Biochemist: We have a nanobody and its target, a segment of chloroplastic Protease Do-like 8, each numbered sequentially rather than by an antibody scheme.

Target: MSYACQVVRAGLNIEIAPDLIANQLNVRNGALILQVPGNSLAAKAGLLPTTRGFAGNIVLGDIIEAVDGKPVRSKADLYKALDNYNIGDEVRLKIRRGNENMELSIALEEKDS

Starting nanobody: QVQLQESGGGLVQAGGSLRLTCALSERIPNLFEDGWFRQPPGKEREFVASLAWGNGATHYTDSVKGRFTISRDNAENTLYLQMNSLKTEDTAVYYCAAEVYDLRRSGTLKTYWGQGTQVTVSS

Modelled complex:
């Protein structure tokens, strides 16, 4: 029998690009979204993944730049910004979608099962 | 339901110009990109040009680079393909396409196609 104590953390249930990958895609500030699972609250809130376009080119998904006003400059910043929240809490994300900034609210769910 | 309708095709002499228009039936809030494809006689449909919604990035197949320009008028909900210096090998049925995020199935893209417009370039 295992008594492993797991810290259940609140998160967005999305795949964020590692910093090396984001840098290779010329994303030097923020957390670049790679994947958004179809059953996630992130998908229902309208967050967009990185994908490939008609030419086979990479088209960037949303880039998270702040959580409740707290700046996010990298993947690590995003995780740190979310450390103090609980599952079910709503956060306001500032995102960049192409050349436009926008904000959306999303409830946090269980991170990475 | 999104519907796309092309117009502006026709017969033109080599060296001439045409402007194709693609009217979208409604504004698409989850638009990922627009594009133009063509199907030459006896060949498969091939990519011509694309225009990303977010950052406006464009891509062109090599054979049309420098001659064709894709653009979009958001107020008119219309996609354009300006075709200059036309060659006989540009003869094809031209299709516009819109690729959208499926908001009910994130990570999934859905492509809407027009019916096509014939472009014929004579020598």
């Amino acid at each position: 029998m295992s008594y492993a104590c797991q810290v259940v953390r609140a998160g967005l249930n999305i795949e964020i690009a590692p910093d090396l990958i984001a840098n290779q895609l010329n994303v030097r500030n923020g957390a670049l979204i790679l994947q958004v699972p179809g059953n996630s609250l992130a998908a229902k809130a309208g967050l967009l993944p990185t994908t490939r376009g008609f030419a086979g080119n990479i088209v960037l998904g949303d880039i998270i730049e702040a959580v409740d006003g707290k700046p996010v400059r990298s993947k690590a910043d995003l995780y740190k910004a979310l450390d103090n929240y609980n599952i079910g809490d709503e956060v306001r994300l500032k995102i960049r979608r192409g050349n436009e900034n926008m904000e959306l609210s999303i409830a946090l769910e269980e991170k990475d099962s | 339901q999104v519907q796309l309708q092309e117009s502006g095709g026709g017969l033109v002499q080599a060296g001439g110009s045409l402007r194709l228009t693609c009217a979208l039936s409604e504004r698409i809030p989850n638009l990922f990109e627009d594009g133009w494809f063509r199907q030459p006689p006896g060949k498969e449909r091939e990519f011509v040009a694309s225009l990303a919604w977010g950052n406006g990035a464009t891509h062109y197949t090599d054979s049309v680079k420098g001659r064709f320009t894709i653009s979009r008028d958001n107020a008119e909900n219309t996609l354009y393909l300006q075709m200059n210096s036309l060659k006989t090998e540009d003869t094809a049925v031209y299709y516009c396409a819109a690729e959208v995020y499926d908001l009910r199935r994130s990570g999934t893209l859905k492509t809407y196609w027009g019916q096509g417009t014939q472009v014929t370039v004579s020598s």

How does the nanobody sit?

Structural biologist: It has no reliable placement on the target. All structures and effects here are computed predictions, judged at the interface rather than measured.

Biochemist: Is the nanobody mutation Y101->N predicted to bind better, worse or the same?

Structural biologist: About the same, so the start remains our working design. N101, in CDR3, rests on target L48, but that contact brings no clear advantage.

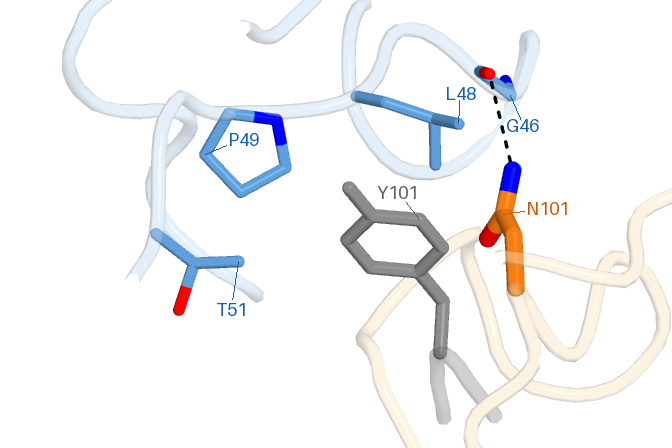
Y101->N near target G46, L48, P49 and T51, with the old side chain gray, the new orange and target residues blue. In every panel, a dashed line is a polar contact in that particular model; a bond that most other predictions lack is treated as absent in the text.

Biochemist: Would E33->W/G54->E be worth keeping?

Structural biologist: No, predicted binding declines. With a large ring in CDR1 and an acid in CDR2, the pose is still uncertain, so contacts cannot explain the drop.

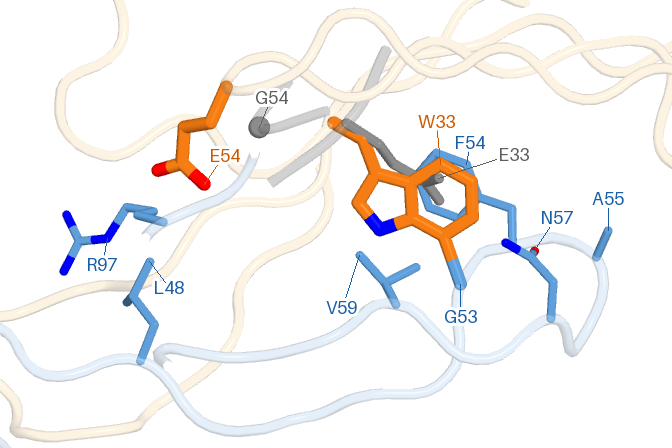
E33->W/G54->E near target F54, N57, V59 and R97.

Biochemist: Does D34->L/L103->I strengthen, weaken or preserve binding?

Structural biologist: Strengthens it, by this prediction, giving a new working design. A pose emerges in which L34 in CDR1 brushes target F54, and I103 in CDR3 grazes the target helix at A43 and K44. Removing a charge beside an aromatic ring may help, though neither mutation is isolated.

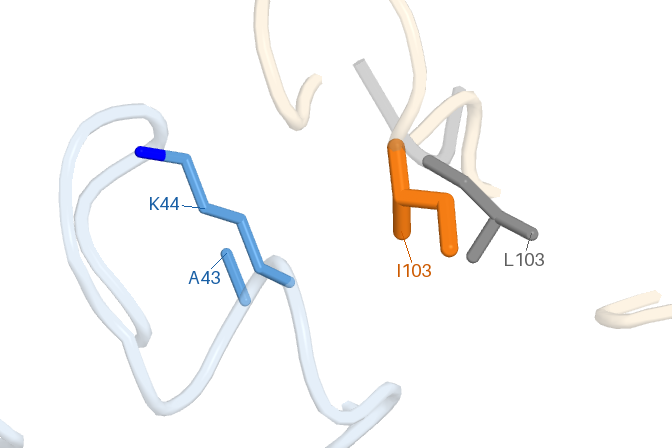
L103->I near target A43 and K44.

Biochemist: Does E33->Y/E99->F improve affinity?

Structural biologist: No, predicted affinity drops sharply. Binder E33 lies against target G53 and F54 and hydrogen-bonds to the F54 backbone, while E99 in CDR3 also meets F54. With two aromatics the pose becomes unreliable, perhaps through crowding and loss of that bond.

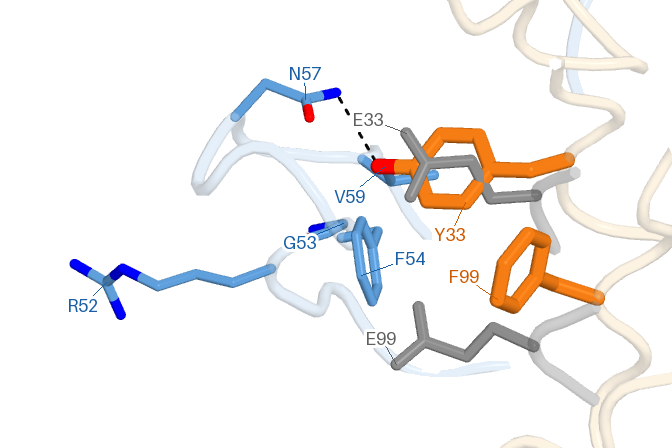
E33->Y/E99->F near target G53, F54 and N57.

Biochemist: How does S50->I compare with the working design?

Structural biologist: Far worse in predicted binding. The small CDR2 serine sits against target F54, and isoleucine leaves no dependable pose. There may be too little room for a branched side chain.

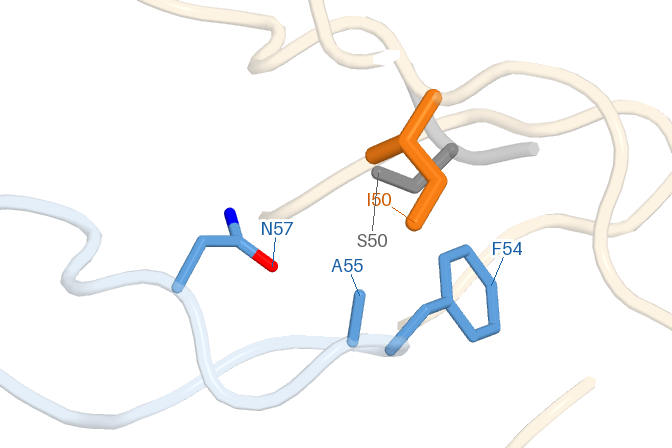
S50->I near target F54, A55 and N57.

Biochemist: Is G35->E/E99->R worth adopting?

Structural biologist: No, modelled binding declines steeply and the placement is lost. G35 in CDR1 only skims target F54, while binder E99 leans on it. Longer, charged replacements may be hard to bury around that ring.

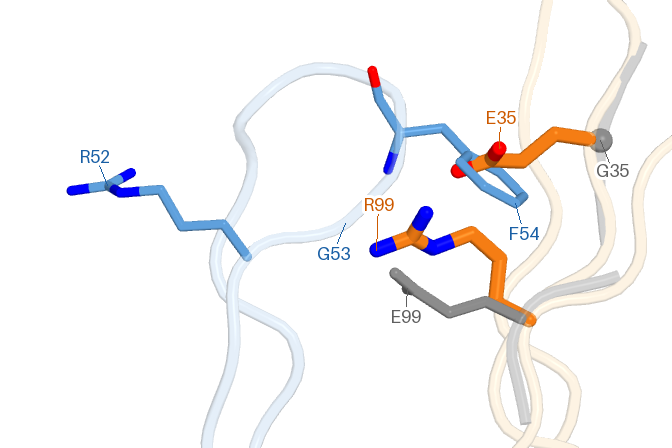
G35->E/E99->R laid onto the earlier design's pose, near target R52, G53 and F54.

Biochemist: What is your estimate for E33->L alone?

Structural biologist: It greatly weakens computed binding, leaving no settled pose. This step isolates binder position 33. Leucine's side chain cannot hydrogen-bond to the target F54 backbone, which suggests that glutamate serves as a polar anchor.

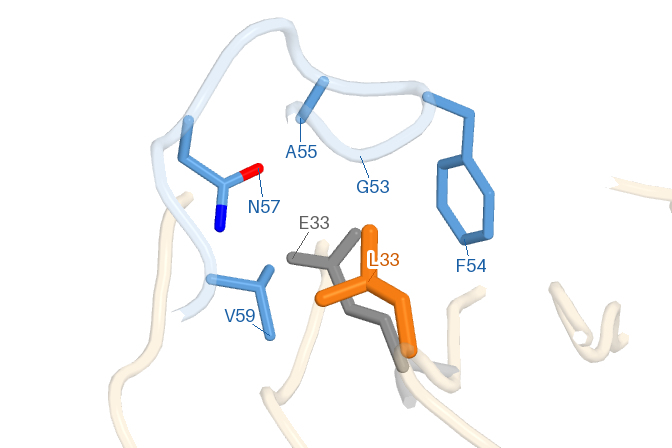
E33->L near target G53, F54 and N57.

Biochemist: Does affinity rise with E33->R/S50->L?

Structural biologist: No, it is predicted to fall a long way. Both original residues contact target F54, and the variant cannot be placed reliably. Reversing one charge and enlarging the serine plausibly repeats the problems of the single mutations.

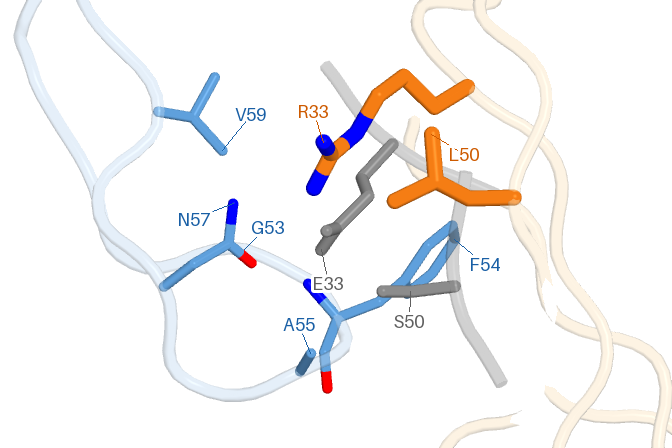
E33->R/S50->L near target G53, F54, A55 and N57.

Biochemist: Is A98->M better, worse or the same?

Structural biologist: Worse, as modelled. A98 in CDR3 lightly touches target F54, and with methionine the pose is uncertain. The longer chain may disturb the packing around that ring.

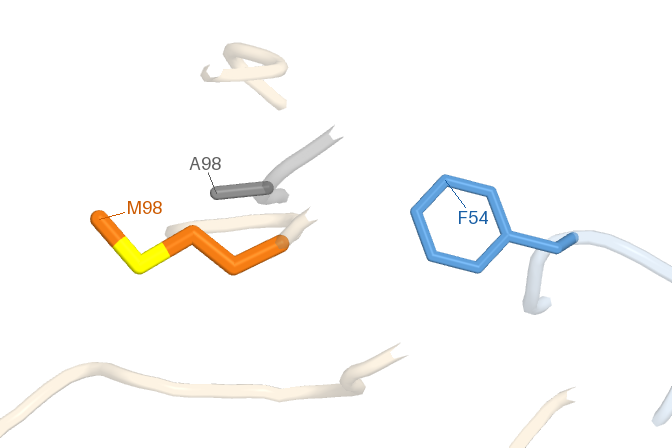
A98->M near target F54.

Biochemist: Would we keep E99->L/S106->G?

Structural biologist: Yes, predicted binding improves, and this becomes the working design. Binder L99 keeps the contact with target F54, probably offering a better nonpolar partner than glutamate. G106 in CDR3 brushes target N39 as well as G38, and binder E33 gains a hydrogen bond to target N57. Either mutation could be responsible.

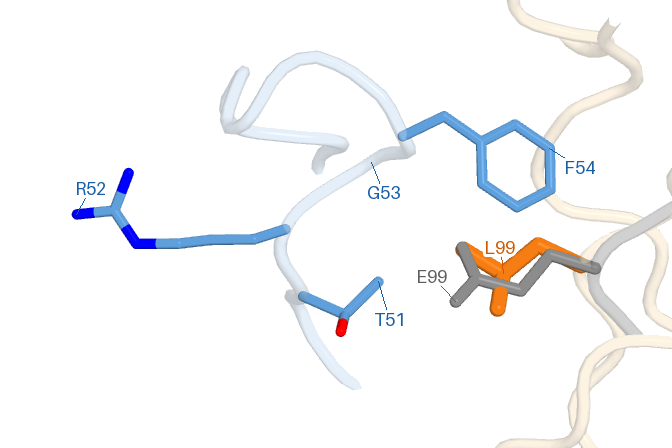
E99->L near target T51, R52, G53 and F54.

Biochemist: Would L99->K/Y101->D strengthen, weaken or preserve binding?

Structural biologist: Weaken it, by this prediction. K99 still meets target F54 and adds a hydrogen bond to the target R52 backbone. But D101 keeps only target L48, losing tyrosine's contact with P49 and its bond to the V36 backbone. Binder N30 also leaves target L48, and binder E33 loses its bond to target N57. The losses apparently outweigh the gain.

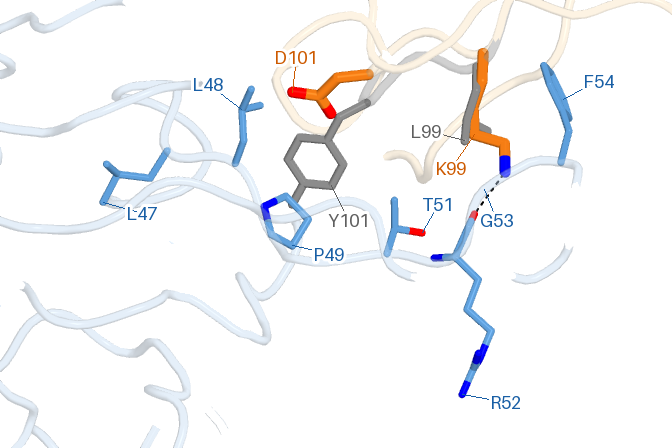
L99->K/Y101->D near target L48, P49, R52 and F54.

Biochemist: Does G106->H improve affinity?

Structural biologist: No, computed affinity is steady, so glycine stays. Either residue merely grazes target G38 and N39, suggesting a tolerant spot at the rim.

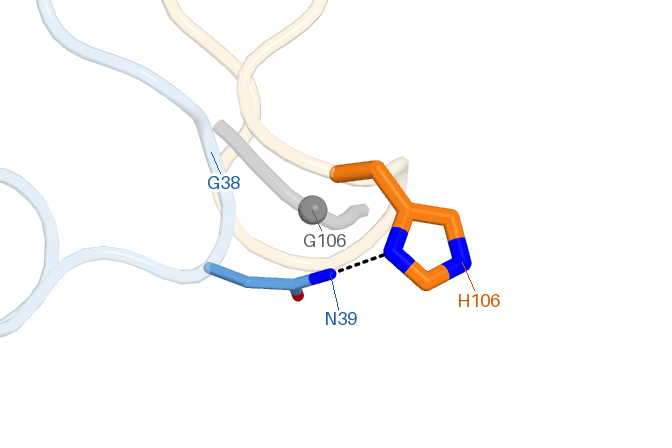
G106->H near target G38 and N39.

Biochemist: Where does L99->I/G106->T stand against the working design?

Structural biologist: It is predicted to bind worse. I99 reaches target G53 as well as F54, and T106 presses more closely on target G38. These contacts don't explain the decline, though both new residues branch near the backbone and might constrain the loop.

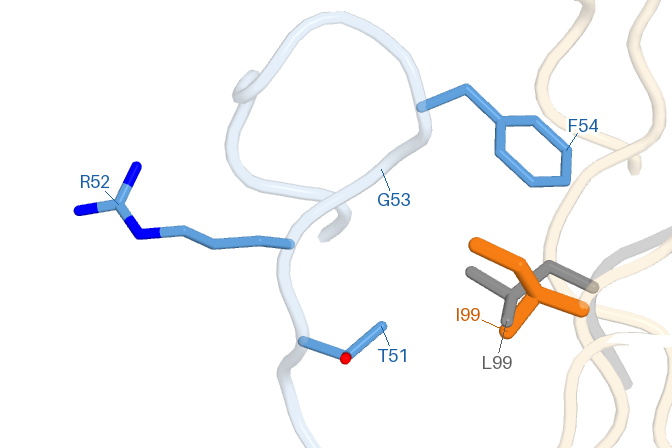
L99->I near target T51, R52, G53 and F54.

Biochemist: Would Y101->L/I103->W be worth carrying forward?

Structural biologist: No, expected binding declines. L101 retains target P49 but gives up L48 and the V36 hydrogen bond, while W103 extends from target A43 to K44. Extra bulk against the helix seems not to replace what the ring at 101 supplies.

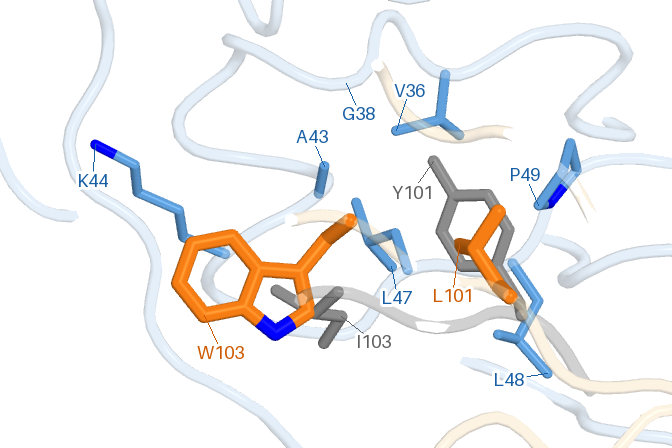
Y101->L/I103->W near target V36, A43, K44, L48 and P49.

Biochemist: Which way do you estimate A52->N/T108->V moves binding?

Structural biologist: It strengthens predicted binding, and both join the working design. Neither original residue has a consistent target contact. N52 in CDR2 now skims target V59, and binder E33 also settles against V59, while V108 in CDR3 still has no steady partner. The benefit may be indirect.

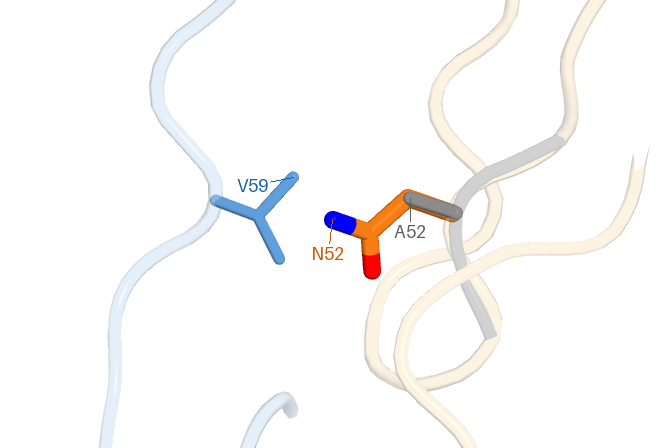
A52->N near target V59.

Biochemist: Does Y101->F improve affinity?

Structural biologist: Yes, modelled affinity improves, so we keep it. Removing the hydroxyl sacrifices the bond to the target V36 backbone, but the ring now nestles against V36 and A43 as well as L48 and P49. This nonpolar patch seems to reward packing over that bond.

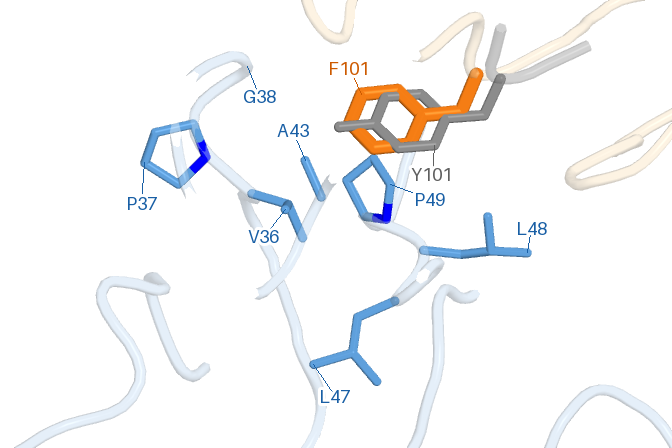
Y101->F near target V36, A43, L48 and P49.

Biochemist: Is I103->M/G107->N better, worse or the same?

Structural biologist: Worse, by prediction. Binder residue 103 shifts from target A43 to K44, and N107 in CDR3 rests on target G38, which glycine only brushes. Losing the A43 contact or glycine's backbone freedom could be the cost.

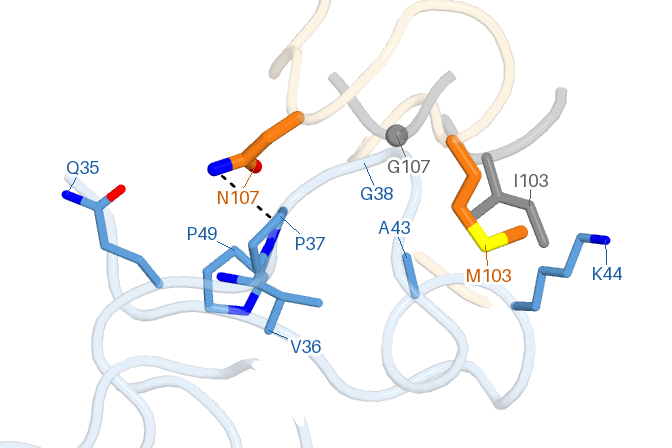
I103->M/G107->N near target G38, A43 and K44.

Biochemist: Would F32->L be worth keeping?

Structural biologist: Yes, computed binding improves, and it enters the working design. In CDR1, leucine holds target L48 and V59 but gives up phenylalanine's contacts with P49 and T51. Binder E33 also leaves V59. Contacts alone don't explain the gain, though leucine may fit more comfortably.

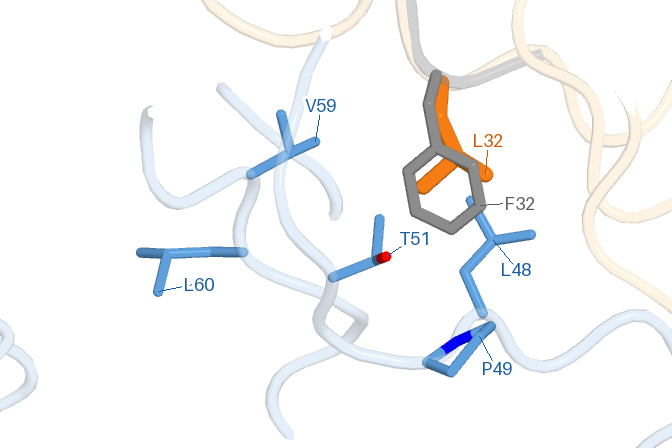
F32->L near target L48, P49, T51 and V59.

Biochemist: Does L32->Y/H59->L strengthen, weaken or preserve binding?

Structural biologist: Preserves it, by this prediction, so the working design stands. Y32 adds target T51 and a hydrogen bond to the P49 backbone, and binder E33 regains target V59. However, L59 in CDR2 keeps target N57 but loses A55, and binder S50 leaves target F54. Gains and losses may cancel.

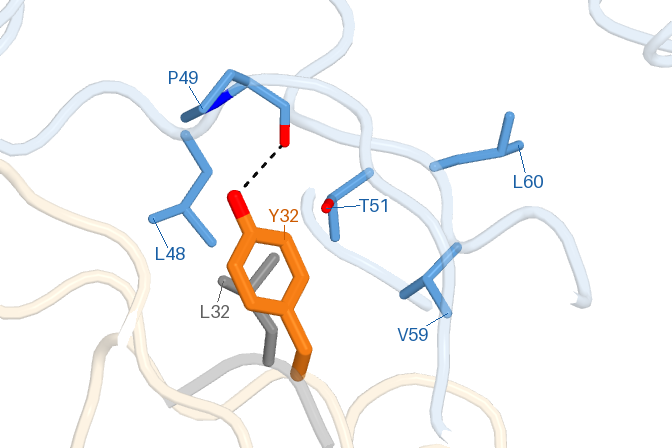
L32->Y near target L48, P49, T51 and V59.

Biochemist: Which design is best overall?

Structural biologist: The one carrying F32->L/D34->L/A52->N/E99->L/Y101->F/L103->I/S106->G/T108->V. It is predicted to bind far better than the start, with a confidently modelled interface.

Final nanobody: QVQLQESGGGLVQAGGSLRLTCALSERIPNLLELGWFRQPPGKEREFVASLNWGNGATHYTDSVKGRFTISRDNAENTLYLQMNSLKTEDTAVYYCAALVFDIRRGGVLKTYWGQGTQVTVSS

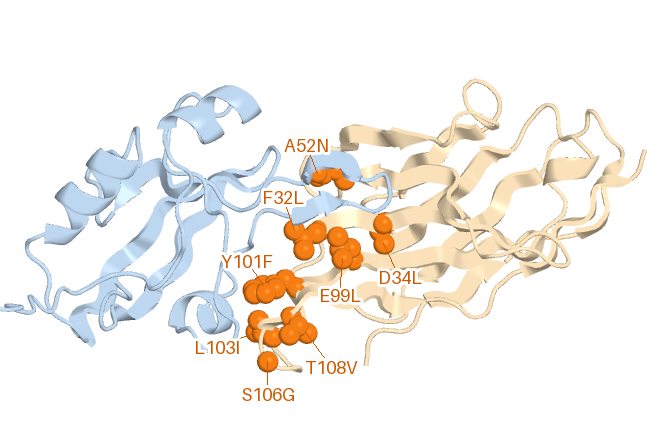
The final complex, with the target pale blue, the binder pale orange and side chains that differ from the start as orange spheres.

Biochemist: What does this target want from a binder?

Structural biologist: The predictions favor a close, largely nonpolar enclosure for target F54, built from the binder's framework F37 and F47 together with S50, A97, L99 and T111. Beside it they favor glutamate at binder position 33, hydrogen-bonding to the target's F54 backbone and N57.

On the neighboring patch, they favor phenylalanine at binder 101 against target V36, A43, L48 and P49, and leucine at binder 32 against target L48 and V59. Around the edge, binder H59 meets target A55 and N57, and the backbone of binder G54 hydrogen-bonds to that of target N99.

They disfavor replacing binder E33 or putting bulky residues at binder 50 and 98. More tentatively, since the evidence comes from paired mutations, they also disfavor charge at binder 34, 35 and 99 and loss of the ring at 101 once the pose is established. Fit appears to matter more than simply adding contacts.